# Nanobody mutations against a Bacillales cytoplasmic protein

The target is a cytoplasmic protein from Bacillales.

Target sequence: MFFSKKQKLRREYDEKLVGLIKGAKQDLDDIQHLEGIADDFELSTIAQKKIAESKYFYLFKEARIRKVLIK

Starting nanobody, numbered sequentially along the chain: QVQLQESGGGLVQPGGSLRLSCAASGDFSGINLVGWYRQAPGHQRELVAVKFGDVLTDYTESVKGRFTISRDNARKMVYLQMNSLKPEDTAVYYCNAEGLRVSGSSPRIDDYWGQGTQVTVSS

Computed backbone of the complex, before any changes:
Amino acid sequence: MFFSKKQKLRREYDEKLVGLIKGAKQDLDDIQHLEGIADDFELSTIAQKKIAESKYFYLFKEARIRKVLIK
Amino acid sequence: QVQLQESGGGLVQPGGSLRLSCAASGDFSGINLVGWYRQAPGHQRELVAVKFGDVLTDYTESVKGRFTISRDNARKMVYLQMNSLKPEDTAVYYCNAEGLRVSGSSPRIDDYWGQGTQVTVSS
Repeated sequence: MFFSKKQKLRREYDEKLVGLIKGAKQDLDDIQHLEGIADDFELSTIAQKKIAESKYFYLFKEARIRKVLIK
Repeated sequence: QVQLQESGGGLVQPGGSLRLSCAASGDFSGINLVGWYRQAPGHQRELVAVKFGDVLTDYTESVKGRFTISRDNARKMVYLQMNSLKPEDTAVYYCNAEGLRVSGSSPRIDDYWGQGTQVTVSS
């Protein structure tokens, strides 16, 4: 085994975090694209955009904390 | 890559106003967090204002109600409107931008800084 158990857990965590970030970014891009072609704003669309931005912001914060911890 | 350039600093009397501008060149669409920091002589650089989309806008306590951060994606600009300026606001002001990148097996924060613009508040 080339990697310690601690290093393996860090890698698995980072891979999961990358997957979550990609998904949240895609969700945000999708709702922003829908907003750009919609004729009217709906409250559900505004709420969906806020949810998507909040998910992405949460993951951004996690990545910033991760940068500090692995420094 | 993103390069940041501040402008709009200068000398102003107490109670006056200034608007700082931060022009971005390069891929601004990848920038998530924007902010302003300041550094007075003999002090550490301190956070002044930060903005993340529509979900976060925050300020250090000493500037709340007086300063307003904003972002214009079409013009690739970040602004700091500074009203009711006080002598203690005298500092070099720096624009900061951070973007989240997910190439590879780890998330990465790209961090960019401008060169700074001097703000001096004195009679």

All structures and binding changes here come from a computer model's assessment of each variant, not from measurement.

## 1. Val55Thr

With Val55Thr in CDR2, binding to the target probably improves. The model cannot place the starting nanobody reliably, but the mutant docks with Thr55 against target Lys49 and Glu53, hydrogen bonding to Glu53 through both backbone and side chain. Threonine is about the size of valine, so its hydroxyl is the likely difference. This mutant becomes the parent.

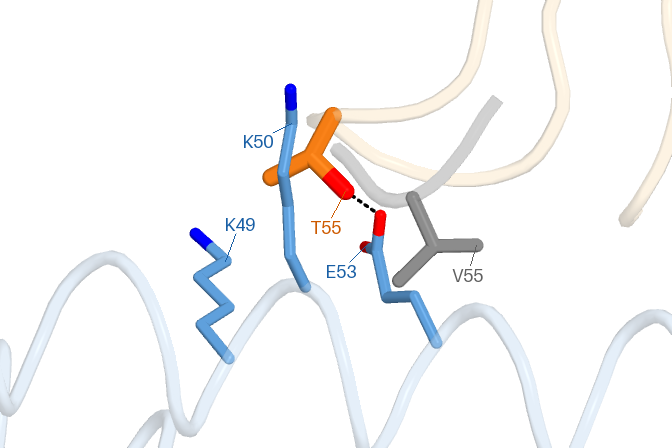
Val55Thr near target Lys49, Lys50 and Glu53, with the old binder overlaid on the new pose (old side chain gray, new one orange, target residues blue). These views use one predicted model apiece and draw its polar contacts as dashes; some don't hold up in repeat predictions, and the text doesn't count them.

## 2. Phe52Leu

Phe52Leu alters CDR2, and predicted affinity falls sharply. In the parent, Phe52 nestles against an aromatic cluster on the target: Tyr56, Phe57 and Phe60. With leucine, no dependable pose emerges. It is still hydrophobic, but presumably lacks the broad, flat face needed to meet those rings. Phe52 stays.

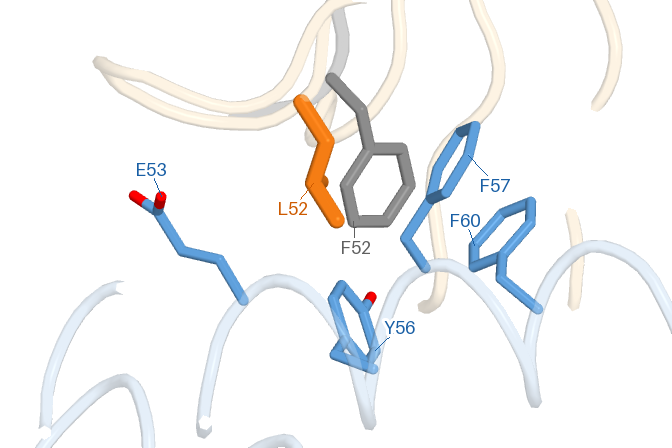
Phe52Leu with target Glu53, Tyr56, Phe57 and Phe60.

## 3. Leu100Tyr

Swap in Leu100Tyr in CDR3 and the nanobody is expected to be a much weaker binder. Leu100 rests on target Ile21 and Phe60, whereas the tyrosine mutant has no settled placement. A longer, rigid side chain with a polar tip may not fit this greasy spot. The parent keeps leucine.

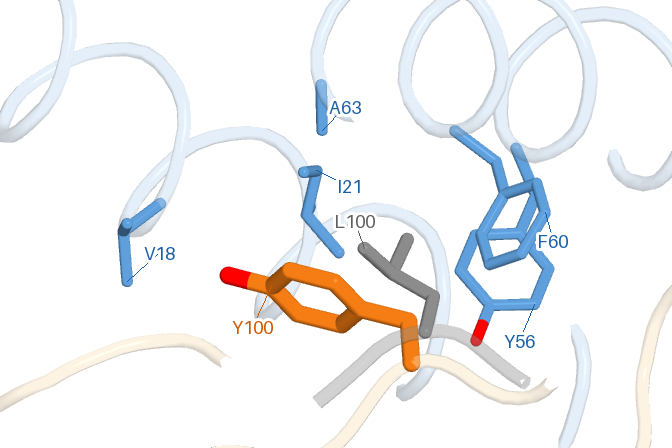
Leu100Tyr with target Val18, Ile21, Tyr56, Phe60 and Ala63.

## 4. Pro107Trp

For the CDR3 mutant Pro107Trp, binding probably strengthens. Proline touches target Asp14, Leu17, Ile21 and Ala63. Tryptophan gives up Ile21 but adds Val18, Arg66 and Lys67, donates a hydrogen bond to the Ala63 backbone, and makes another to Lys67 through its own backbone. The indole seems well suited here, offering a large surface and an NH that proline lacks.

Elsewhere, binder Leu33 gains target Phe57, while binder Val102 and Ser106 lose their packing on target Ile21 and Asp14, respectively. Trp107 is carried forward.

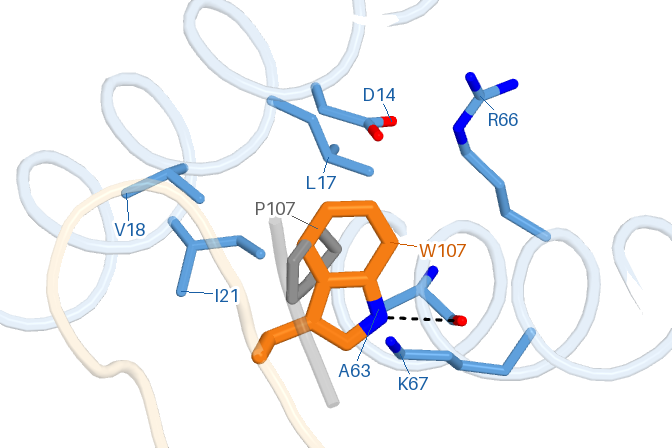
Pro107Trp with target Asp14, Leu17, Val18, Ile21, Ala63, Arg66 and Lys67.

## 5. Gly53Phe, Ser106Arg and Ile109Val

Gly53Phe in CDR2 comes with Ser106Arg and Ile109Val in CDR3, and modelled affinity drops steeply. In the parent, Gly53 grazes target Glu53, Ser106 brushes target Val18 and Lys67, and Ile109 leans on target Arg64. The mutant cannot be docked with confidence. Added bulk, a new positive charge near Lys67 or reduced packing could each be responsible, and this combination cannot separate them. None is kept.

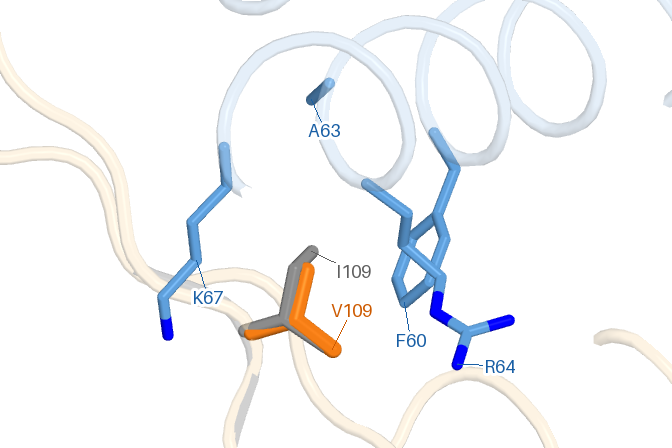
Ile109Val with target Phe60, Ala63, Arg64 and Lys67.

## 6. Gly104Lys

Put Gly104Lys into CDR3 and the nanobody is predicted to bind much like the parent. Both glycine and lysine only skim target Val18 and Lys22. The position appears to be peripheral, where a long, charged side chain can spill into solvent. The parent is unchanged.

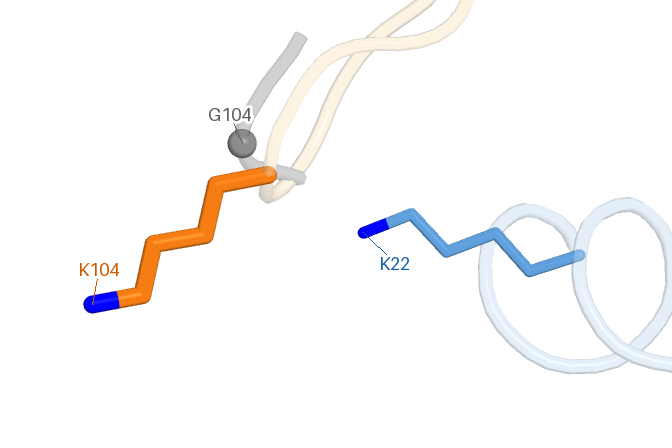
Gly104Lys with target Lys22.

## 7. Val102Ile

For Val102Ile, also in CDR3, binding probably stays about the same. Valine lies against target Lys22, while isoleucine lies against Val18 and Ile21. The extra carbon seems to trade one contact surface for another without net benefit, and Val102 remains.

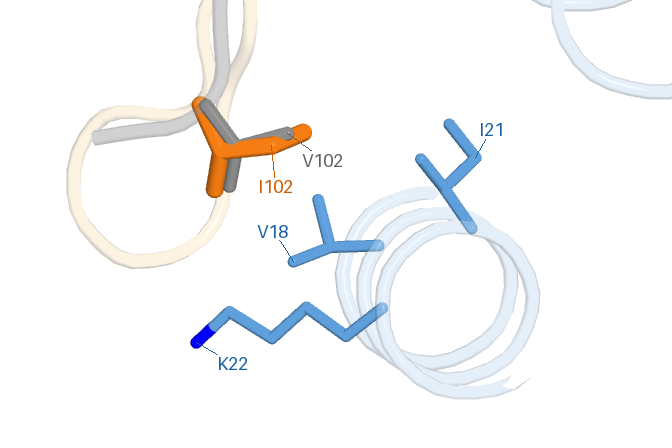
Val102Ile with target Val18, Ile21 and Lys22.

## 8. Gly53Leu, Thr55Val and Gly99Gln

Gly53Leu and Thr55Val in CDR2 are combined with Gly99Gln in CDR3, and predicted affinity falls a long way. The parent's Gly53 and Gly99 make only glancing contact with target Glu53 and Phe60, respectively, but Thr55 packs against target Lys49, Lys50 and Glu53 and hydrogen bonds to Glu53.

The mutant has no reliable pose. Given the first mutant, losing the threonine hydroxyl is a natural suspect, though the other mutations may contribute. All three are discarded.

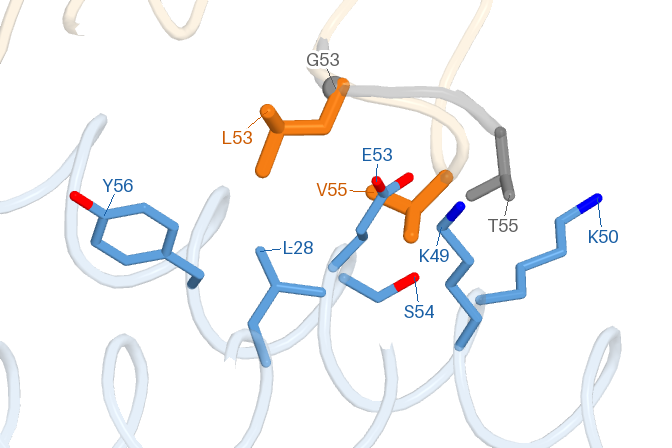
Thr55Val and Gly53Leu, overlaid on the parent's pose, with target Leu28, Lys49, Lys50, Glu53, Ser54 and Tyr56.

## 9. Thr55Arg

Swap in Thr55Arg and the model predicts a far weaker binder. Arginine could in principle pair with target Glu53, but it also brings length and positive charge to a site flanked by target Lys49 and Lys50. The model no longer settles on a pose. Since valine also fares poorly here, the site seems to want something both compact and able to hydrogen bond. Thr55 stays.

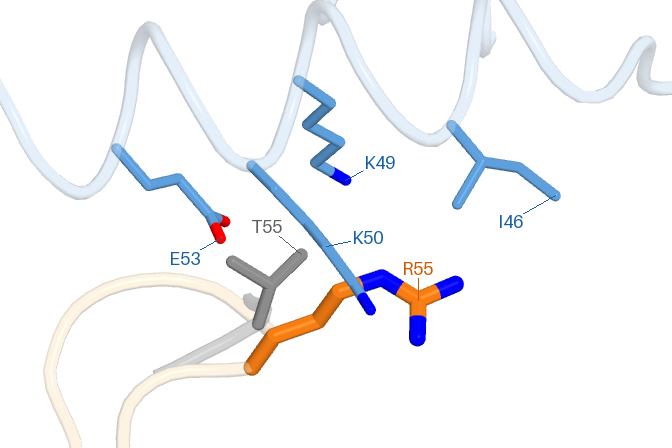
Thr55Arg with target Ile46, Lys49, Lys50 and Glu53.

## 10. Gly99Leu

With Gly99Leu in CDR3, binding probably deteriorates. Leucine makes no more than the marginal contact with target Phe60 that glycine already has, so the contacts do not explain the loss. The loop may rely on glycine's backbone freedom or small size. Gly99 is retained.

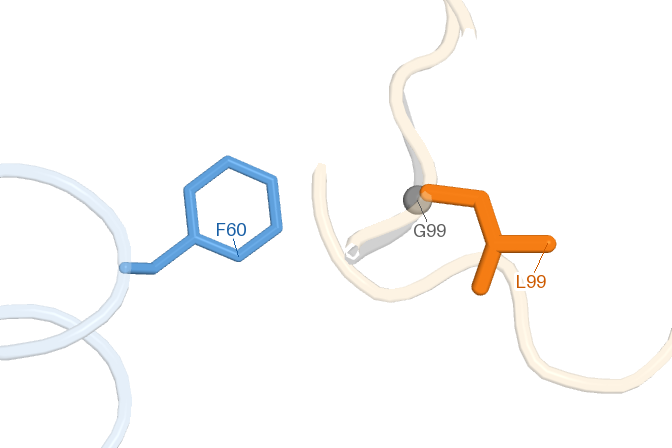
Gly99Leu with target Phe60.

## 11. Asp54Asn

Asp54Asn neutralizes a CDR2 side chain, and computed affinity falls. Asparagine preserves the packing on target Lys49 and the backbone hydrogen bond to target Glu53, but loses the salt bridge to Lys49. That bridge apparently outweighs any repulsion between aspartate and the nearby target Glu35 and Glu53. The parent keeps Asp54.

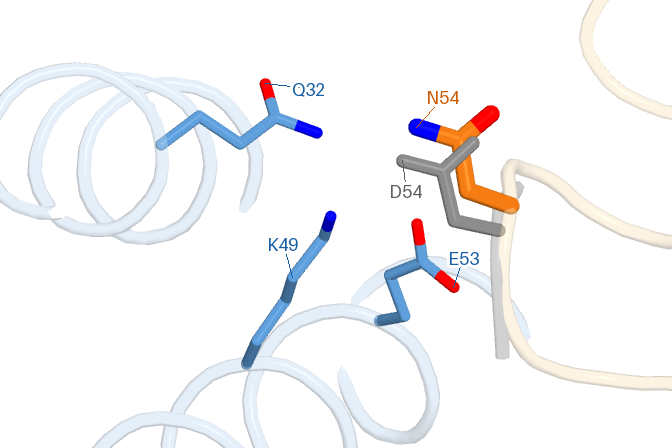
Asp54Asn with target Gln32, Lys49 and Glu53.

## 12. Leu33Ser

Introduce Leu33Ser in CDR1 and the nanobody ends up a weaker binder in the prediction. Leucine covers target Phe57 and Phe60, whereas serine hardly reaches Phe60. Binder Val102 picks up target Ile21, but this seemingly cannot compensate for removing hydrophobic cover from the rings. Leu33 stays.

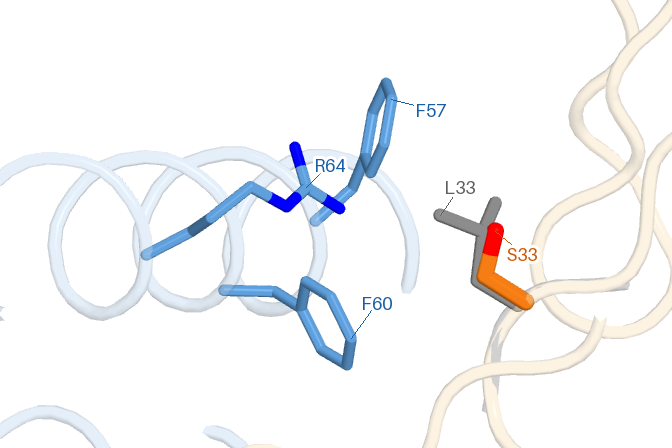
Leu33Ser with target Phe57, Phe60 and Arg64.

## 13. Ile109Arg

For the CDR3 mutant Ile109Arg, binding probably deteriorates severely. Isoleucine packs against target Arg64, whose long side chain offers some nonpolar surface. With arginine, the model finds no convincing complex, plausibly because a hydrophobic contact gives way to two neighboring positive charges. The mutation is dropped.

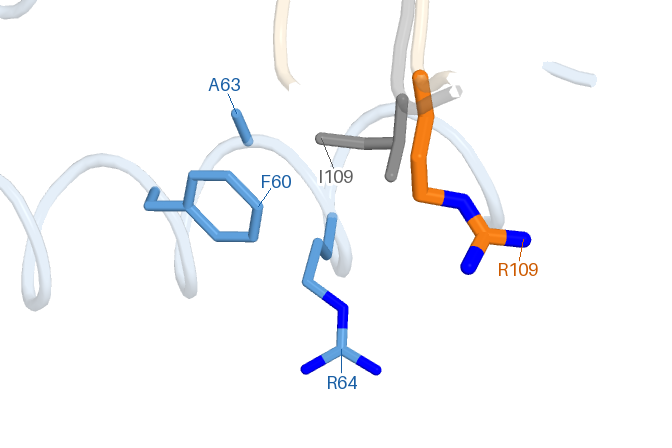
Ile109Arg with target Phe60, Ala63 and Arg64.

## 14. Asn32Asp

Asn32Asp changes CDR1, and predicted affinity rises. Asparagine contacts only target Phe60. Aspartate keeps that contact, adds packing on target Tyr56 and hydrogen bonds to it, perhaps because a carboxylate is a better acceptor for the tyrosine hydroxyl.

Binder Leu100 also gains a backbone hydrogen bond to target Lys25, while binder Leu33 loses target Phe57, so the benefit may not be purely local. This mutant is the new parent.

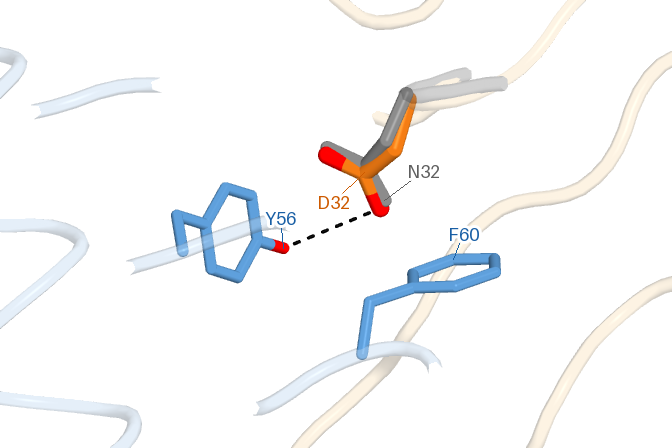
Asn32Asp with target Tyr56 and Phe60.

## 15. Gly53Leu

Swap in Gly53Leu alone and the nanobody is expected to bind about as well as the parent. Where glycine scarcely meets target Glu53, leucine reaches target Leu28, Glu53 and Tyr56, and binder Val102 gains target Ile21. Why these extra contacts bring no benefit is unclear. The tolerance does suggest that leucine was not the main problem in the eighth mutant. The parent is unchanged.

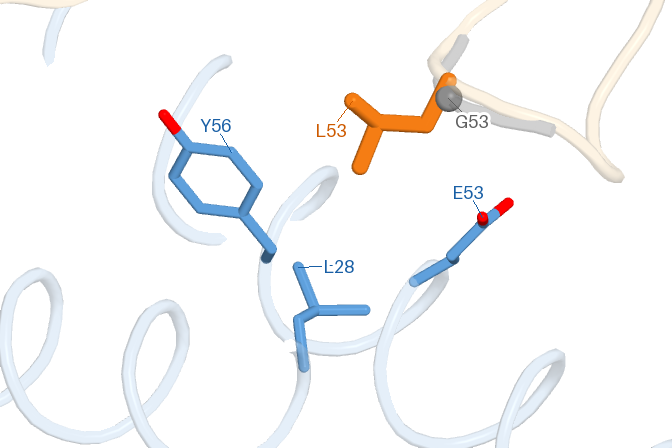
Gly53Leu with target Leu28, Glu53 and Tyr56.

## 16. Asp54Glu

With Asp54Glu, binding probably persists essentially unchanged. Glutamate retains the packing and salt bridge with target Lys49 and the backbone hydrogen bond to target Glu53, while its charge now lies near target Glu35 instead of Glu53. Taken with the asparagine mutant, this suggests that charge matters more than length here. Asp54 remains.

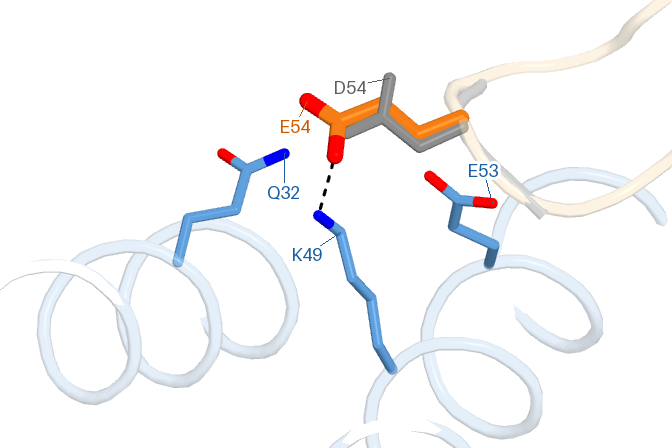
Asp54Glu with target Gln32, Lys49 and Glu53.

## 17. Gly99Pro

Gly99Pro modifies CDR3, and modelled affinity drops sharply. Glycine's faint contact with target Phe60 disappears, and proline makes no consistent contact of its own. Further along the loop, binder Trp107 loses its packing and backbone hydrogen bond with target Lys67, while binder Ile109 takes up a backbone hydrogen bond to Lys67 and touches target Ala63.

Proline's constrained backbone probably reshapes the loop. As with leucine, the result points to a structural role for Gly99, which stays.

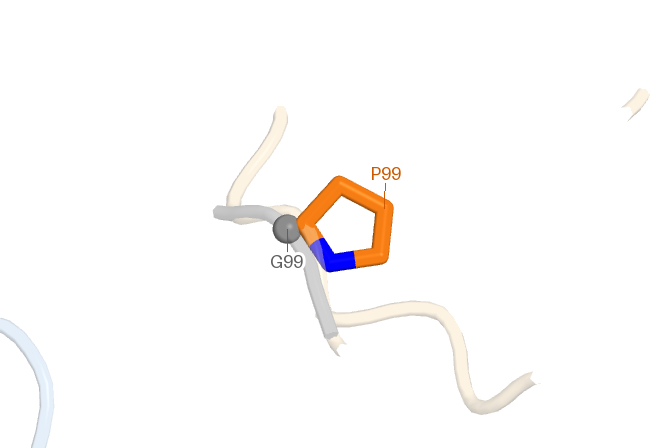
Gly99Pro, with no target residue close enough to be drawn.

## 18. Gly53Leu, Leu56Phe and Ile109Phe

Combine Gly53Leu and Leu56Phe in CDR2 with Ile109Phe in CDR3, and the nanobody ends up a stronger predicted binder. Leu53 packs on target Glu53 and Tyr56, where glycine only grazed Glu53. Binder Phe56 keeps leucine's contact with target Phe57 and exchanges Lys50 and Glu53 for Ser54. Phe109 extends isoleucine's contact with target Arg64 to include Phe60 and Ala63. Elsewhere, binder Val102 gains target Ile21, and binder Thr55 loses target Lys49.

Gly53Leu was neutral alone, so the new rings are plausible contributors, but neither is tested separately and the mutations may cooperate. All three are kept.

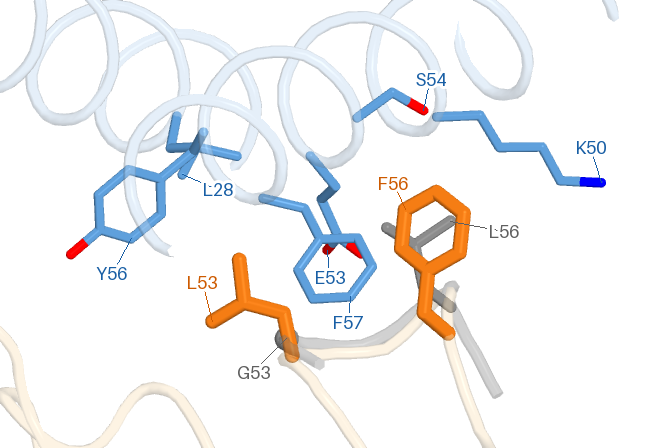
Leu56Phe and Gly53Leu with target Leu28, Lys50, Glu53, Ser54, Tyr56 and Phe57.

## The final design

The last mutant is the best overall, carrying Asn32Asp, Gly53Leu, Val55Thr, Leu56Phe, Pro107Trp and Ile109Phe. It is predicted to bind far better than the starting nanobody, although confidence in the modelled interface is only moderate.

Final sequence: QVQLQESGGGLVQPGGSLRLSCAASGDFSGIDLVGWYRQAPGHQRELVAVKFLDTFTDYTESVKGRFTISRDNARKMVYLQMNSLKPEDTAVYYCNAEGLRVSGSSWRFDDYWGQGTQVTVSS

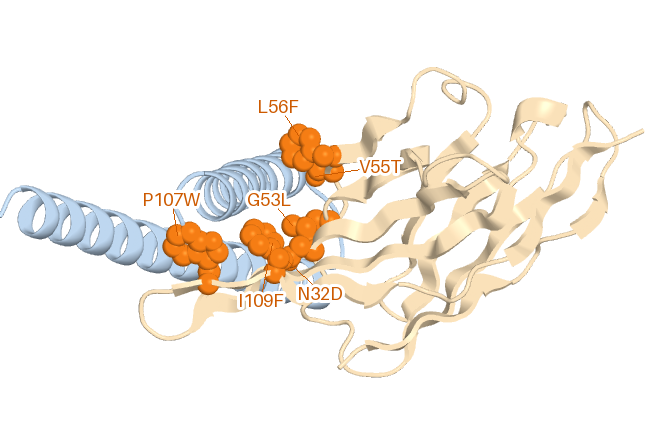
The final complex, with the target pale blue, the binder pale orange and side chains that differ from the start as orange spheres.

## What this target wants from a binder

The predictions favor hydrophobic cover over the target's helical surface around Tyr56, Phe57 and Phe60. On the binder, that means phenylalanine at 52 and leucines at 33 and 100, with the last also reaching target Ile21. Tryptophan at binder position 107 spans the neighboring patch, from target Leu17 and Val18 across to Ala63 and Lys67. Binder Phe56 and Phe109 extend the aromatic cover, though they are supported only together and alongside Leu53.

Around this core, the predictions favor well-matched polar groups on the binder: threonine at 55 for target Glu53, either acidic residue at 54 for target Lys49, and aspartate at 32 for target Tyr56. Binder Glu98 also forms a salt bridge with target Arg64, but its contribution is untested. Binder positions 102 and 104 tolerate the substitutions tried, as does position 53 with leucine.

The predictions argue against arginine at binder positions 55 and 109, beside the target's own positive charges, and against removing the hydroxyl at 55 or the charge at 54. They also disfavor shrinking binder Phe52 or Leu33, enlarging Leu100 to tyrosine, and replacing Gly99, which seems to matter for loop shape despite hardly meeting the target.